Student: A leucine sits among acidic residues on a helix of our target, an acyl carrier protein from the Microgenomates group. How does the nanobody meet it?

The target: MNTLNQLTPQEQRIIEIISSHFGLDKENVTPASDLVDDLNLQPLELVDLTETLNQKLDINLDTAEASQWKTILDIVHSVMENGDPIKIQANQVNE

The starting nanobody, numbered sequentially like the target: QVQLQESGGGLVQAGGSLRLSCAASGNTSSIYPMGWYRQAPGKEREFVAAISRRGATLYADSVKGRFTISRDNAKNTVYLQMNSLKPEDTAVYYCASGDREYWGQGTQVTVSS

Predicted complex (target, then binder):
Amino acid sequence: MNTLNQLTPQEQRIIEIISSHFGLDKENVTPASDLVDDLNLQPLELVDLTETLNQKLDINLDTAEASQWKTILDIVHSVMENGDPIKIQANQVNE
Amino acid sequence: QVQLQESGGGLVQAGGSLRLSCAASGNTSSIYPMGWYRQAPGKEREFVAAISRRGATLYADSVKGRFTISRDNAKNTVYLQMNSLKPEDTAVYYCASGDREYWGQGTQVTVSS
């Protein structure tokens, strides 16, 4: 089943950035995905992700937040809590 | 290929300090993120600390406030300053690079009471 319809455009963009950063198949990445058990991501990989998120979304996540992340949804919440809503809006420019 | 070489391990009394080094060589254009893991006998390898390309740091809760990761980019070297060591910190410490693609051979840290 395709679960993309449950997500806001902002959530979809965040998940796409995460999937692209790690070279993951985005069809296998959901908000409920466990970073360690489902995606084989550990804190080493996550430290670099915060910089990618900050750059692509023009936000200022504190890297220390990554120590608390267990699921993709945790990352989404951190971005949404620290993001400027204007900067997290749906992608207006394609490459 | 990247080669990682750890050094600085040893035997130290509880409450003491050690500084580990991890020097990267070979094709070092993609060595970040870099970090430290450790493995005690009979346990799984666990994360200790990481540093990003731009210098952001992340620590396991068990070492936060006692350990400090740092780097010298001119030498492609990452350091782990370990203060207030406890017997529970006894482990083989491994340097990791490139999203855990590259690992060192490990350096033993033994903290005696």

Tutor: That leucine, L44, lies against binder P33, Y37, A50 and R100. Every structure and outcome here is computed, and none is measured. Each variant is compared with the reference, the best design so far.

Student: Are I51V and L58P, in CDR2, predicted to weaken binding?

Tutor: Yes, greatly. Binder I51 only grazes target V47, but L58 rests on target P43, A64, A66 and S67. No reliable pose remains, perhaps because proline distorts the strand.

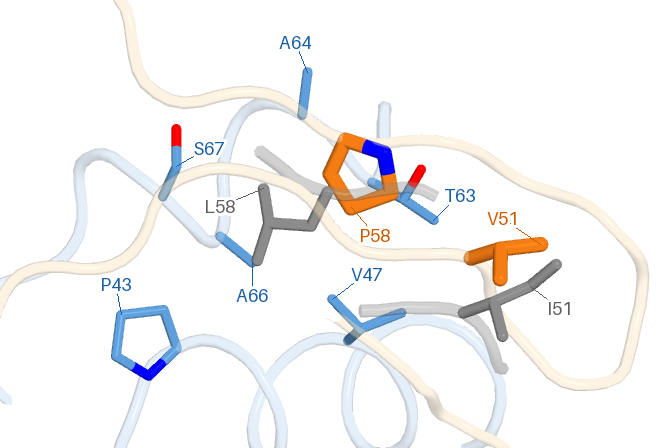
L58P and I51V near target P43, V47 and S67, with old side chains gray, new ones orange and target residues blue. In every panel, a dashed line is a polar contact in that particular model; the text follows the consensus of the predictions, so the two can differ.

Student: Sort I51T with T57N: stronger, weaker or unchanged?

Tutor: Much weaker, by prediction, with no trustworthy pose. These CDR2 residues merely brush target V47 and T63, so contacts explain little.

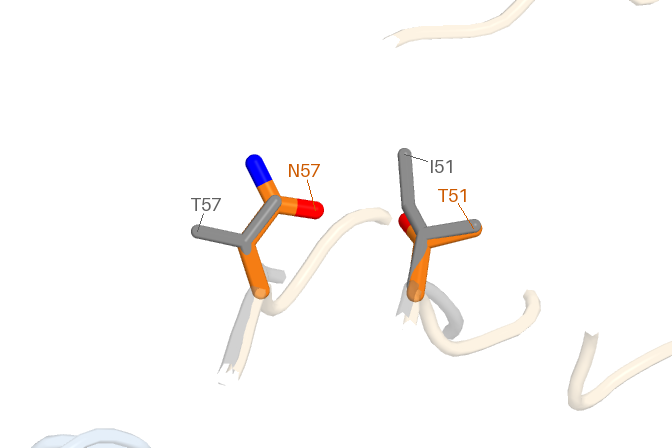
T57N and I51T overlaid on the earlier pose, with no target residue close enough to draw.

Student: Should G55L in CDR2 with D99F in CDR3 strengthen or weaken binding?

Tutor: They are predicted to weaken it sharply. Binder G55 skims target E51 and D99 lies against target E45. The loop may need glycine's small size, but without a dependable pose that is conjecture.

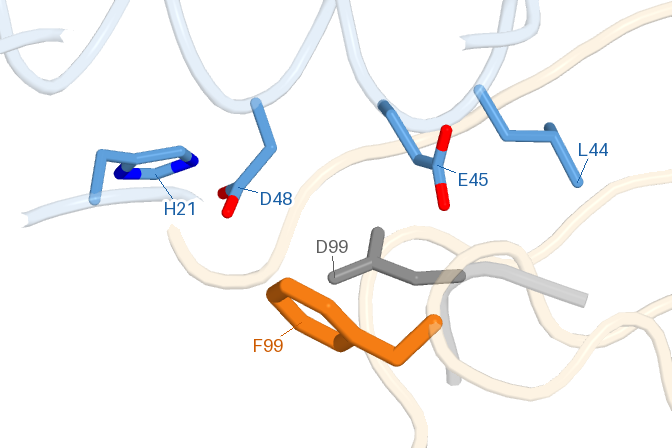
D99F near target H21, L44, E45 and D48.

Student: Do Y59F and R100F weaken predicted binding?

Tutor: Yes, severely, and placement becomes uncertain. Binder Y59 hardly reaches target S67. R100, in CDR3, hydrogen-bonds to target N40 and forms a salt bridge with E45. Phenylalanine can do neither, though its share of the blame is unknown.

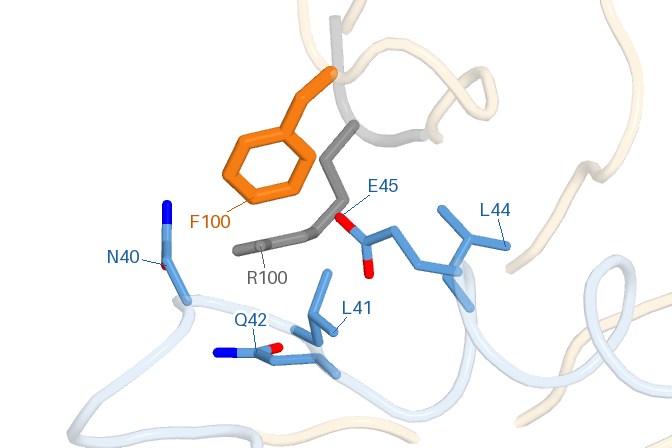
R100F overlaid on the earlier pose near target N40, Q42 and E45.

Student: Which bin suits R54Q with A56L, in CDR2?

Tutor: Stronger predicted binding, making this the reference. Binder Q54 keeps arginine's contact with target E51 and adds a backbone hydrogen bond. Where A56 reached only target T63, leucine also covers T50 and E51, plausibly burying more surface. Binder L58 loses target A64.

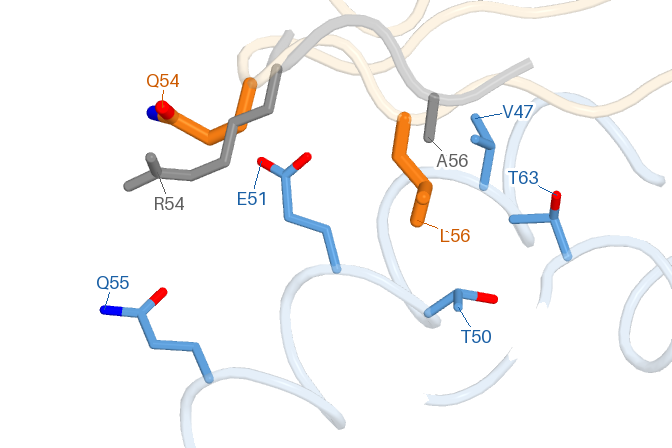
A56L and R54Q near target T50, E51 and T63.

Student: Which way do P33A in CDR1 and D99L move binding?

Tutor: Toward stronger, in the prediction, and both carry forward. Binder A33 keeps target D48 but loses L44. L99 removes a negative charge beside target E45 and reaches F22, probably relieving repulsion while adding hydrophobic contact. Binder R53 gains a backbone hydrogen bond to target E51, while Y37 loses its bond to target Q42.

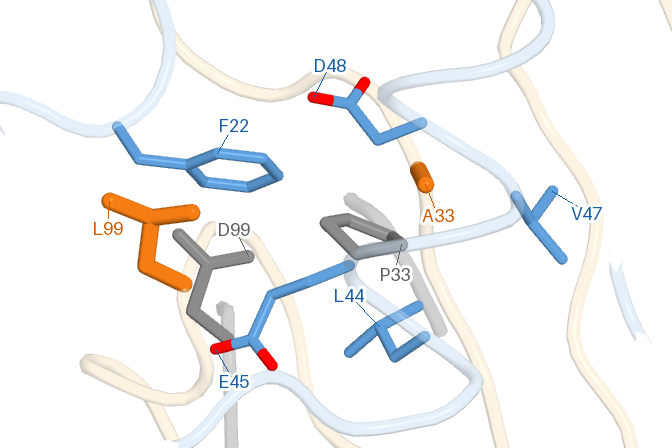
P33A and D99L near target F22, L44, E45 and D48.

Student: Are Q54R and L99N expected to weaken binding?

Tutor: Yes, so the reference stays. Binder R54 adds a salt bridge with target E51 and a hydrogen bond to target Q55. N99 keeps target F22 but loses E45. Leucine's nonpolar contact may outweigh those gains, though the substitutions aren't separated.

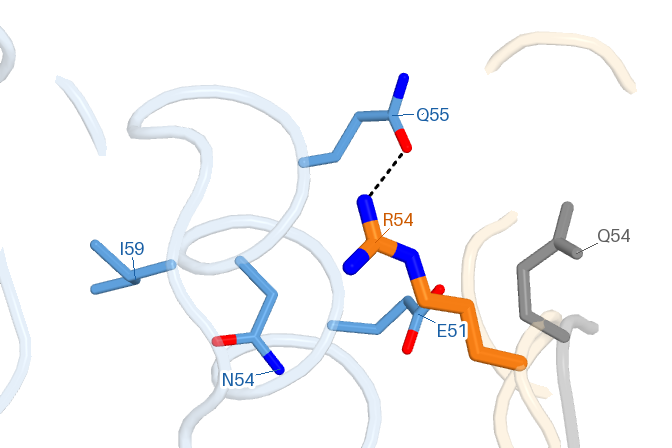
Q54R near target E51, N54 and Q55.

Student: Stronger, weaker or unchanged for L56G with L58P?

Tutor: Far weaker in the model, with no credible pose. Binder L56 covers target T50, E51 and T63, and L58 now covers P43, V47 and T63. Replacing both presumably strips away much of CDR2's hydrophobic surface.

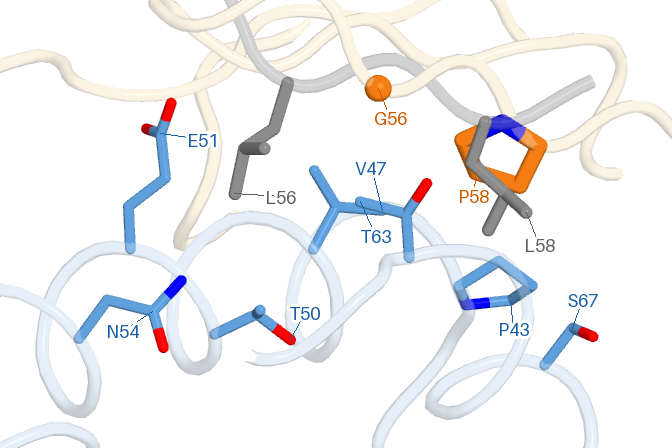
L58P and L56G near target P43, V47, T50 and T63.

Student: Would M34F in CDR1 with S52H in CDR2 help or hurt?

Tutor: They are predicted to hurt badly, leaving the pose unresolved. Binder M34 scarcely meets target L44, while S52 hydrogen-bonds to target E51. Histidine may crowd that spot, or phenylalanine may disturb the nanobody's core.

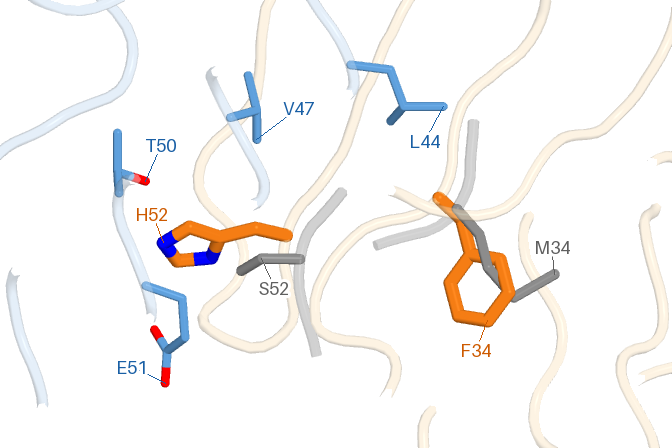
S52H and M34F near target L44, V47 and E51.

Student: Does Y32R in CDR1 with L99W weaken predicted binding?

Tutor: No, it looks about the same, so neither is kept. Binder R32 forms a salt bridge with target D48, which tyrosine only grazed. W99 keeps target F22 and trades E45 for H21. A large ring evidently can fit there.

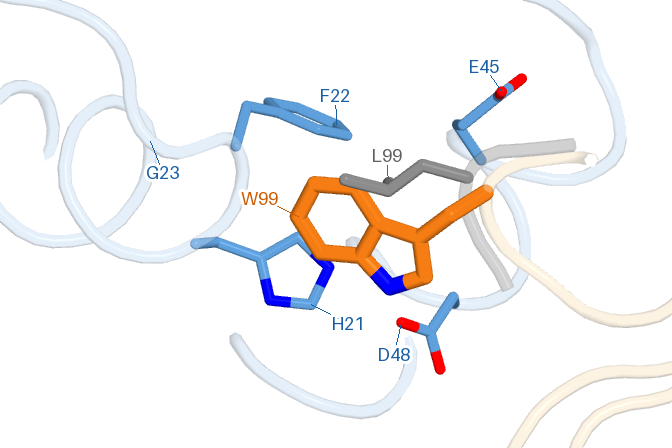
L99W near target H21, F22 and E45.

Student: Where would you sort S52F, R53T and Q54S?

Tutor: Under much weaker predicted binding, without a convincing pose. All three original CDR2 residues hydrogen-bond to target E51, R53 and Q54 through backbone. Phenylalanine at 52 might push the loop off that glutamate.

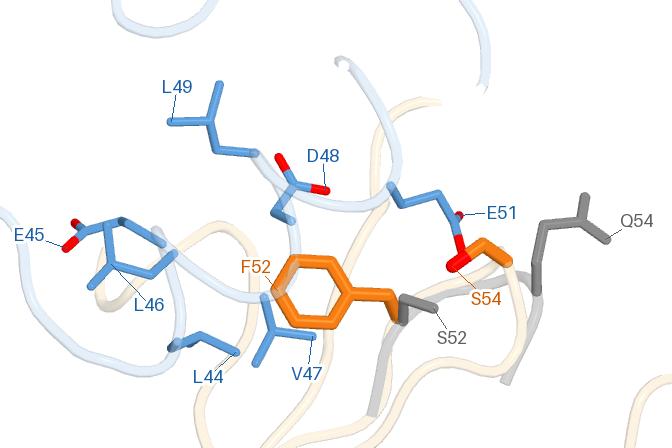
S52F and Q54S overlaid on the earlier pose near target V47, D48 and E51.

Student: Are Y32Q, S52G and G55A predicted to strengthen or weaken binding?

Tutor: Neither, and the reference stands. Binder Q32 settles against target D48. G52 loses serine's hydrogen bond to target E51, but A55 and L56 gain backbone bonds to it, which may compensate.

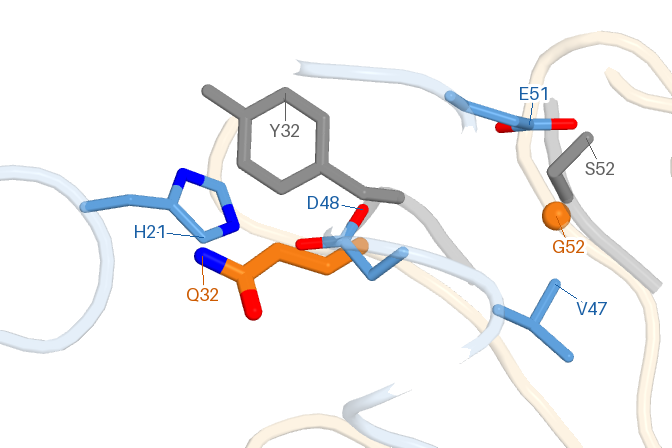
S52G and Y32Q near target V47, D48 and E51.

Student: Should A33L, L56Y and L58K weaken binding?

Tutor: Yes, the predicted loss is large, and no firm pose emerges. Binder A33 sits against target D48 and L56 against T50, E51 and T63, and both grow bulkier. Lysine replaces the leucine beside target P43 and V47, where charge seems ill suited. Any could be responsible.

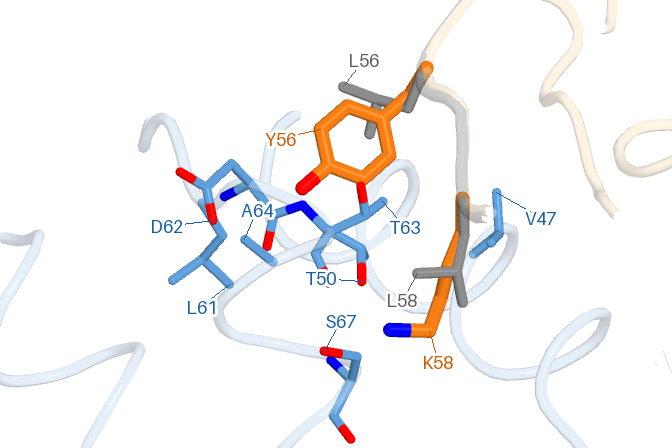
L56Y and L58K overlaid on the earlier pose near target V47, T50 and T63.

Student: Which bin takes M34L with G98P and R100G in CDR3?

Tutor: Stronger, as modelled, and this becomes the reference. Binder L34, like methionine, only skims target L44. P98 presses on target L44 and D48, where glycine made little contact, and may stiffen the loop. G100 gives up arginine's bonds to target N40 and E45, so those are dispensable here. Binder L99 gains a backbone hydrogen bond to target E45 and F47 reaches L44, while R53 loses its bond to E51 and L58 leaves T63.

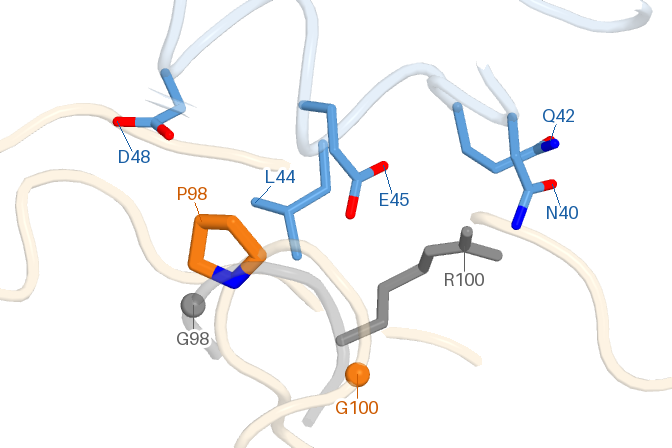
R100G and G98P near target N40, L44, E45 and D48.

Student: Do Y32W, L56M and P98I raise or lower predicted affinity?

Tutor: They lower it steeply. Binder Y32 now rests on target H21, whereas tryptophan only brushes D48, E51 and Q55. M56 keeps target T63 but exchanges T50 and E51 for D62. I98 keeps proline's partners, so the other losses, or lost loop rigidity, may be responsible.

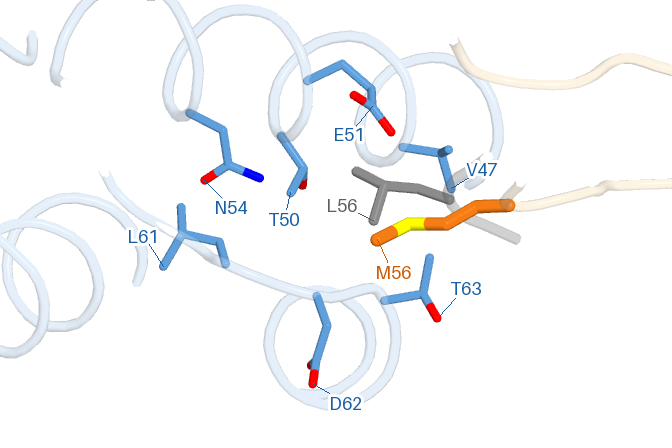
L56M near target T50, E51, D62 and T63.

Student: Is G35L with L99Y expected to weaken binding?

Tutor: Yes, drastically, with no reliable placement. Binder L99 contacts target F22 and E45, while G35, in CDR1, lies just beside target L44. Since tryptophan was tolerated at 99, crowding at 35 is the likelier cause.

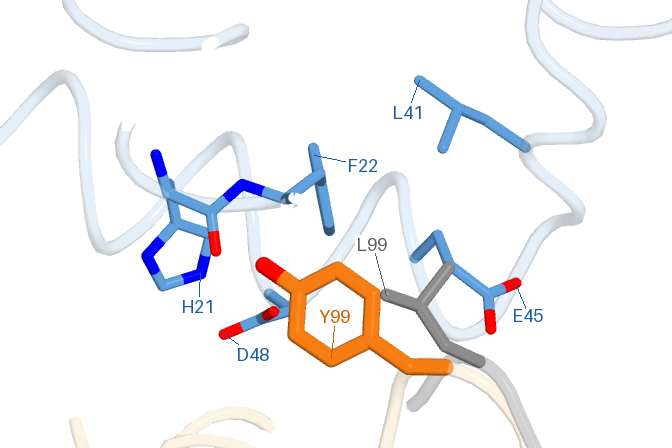
L99Y overlaid on the earlier pose near target H21, F22 and E45.

Student: Which design is best overall?

Tutor: The one carrying P33A, M34L, R54Q, A56L, G98P, D99L and R100G. It has a confidently modelled interface and is predicted to bind far better than the start.

Its sequence: QVQLQESGGGLVQAGGSLRLSCAASGNTSSIYALGWYRQAPGKEREFVAAISRQGLTLYADSVKGRFTISRDNAKNTVYLQMNSLKPEDTAVYYCASPLGEYWGQGTQVTVSS

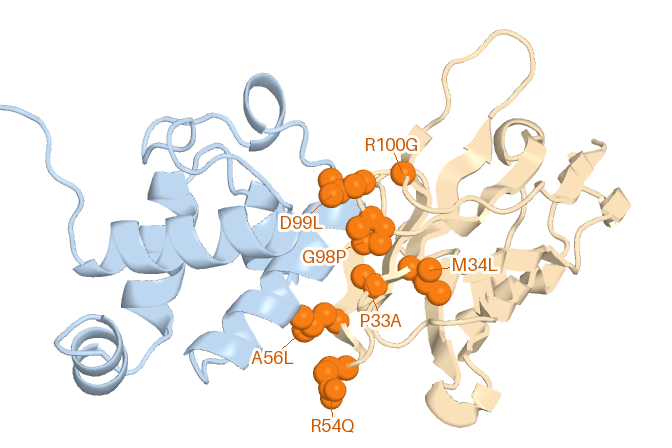
The final complex, with the target pale blue, the binder pale orange and side chains that differ from the start as orange spheres.

Student: What does this target want from a binder?

Tutor: The predictions favor nonpolar cover for target P43, L44 and V47, supplied by binder Y37, F47, A50, L58 and P98. They favor leucine at binder 56, across target T50, E51 and T63, and a hydrophobic residue at 99, beside target F22 and E45. Target E51 takes hydrogen bonds from CDR2, with a small residue at binder 52, while binder A33 and Y32 meet target D48 and H21.

Despite the site's acidity, variants with added salt bridges bring no predicted gain. With the caution that substitutions always come in groups, the predictions argue against negative charge at binder 99, proline or lysine at 58, and bulk at 35, 52 or 55.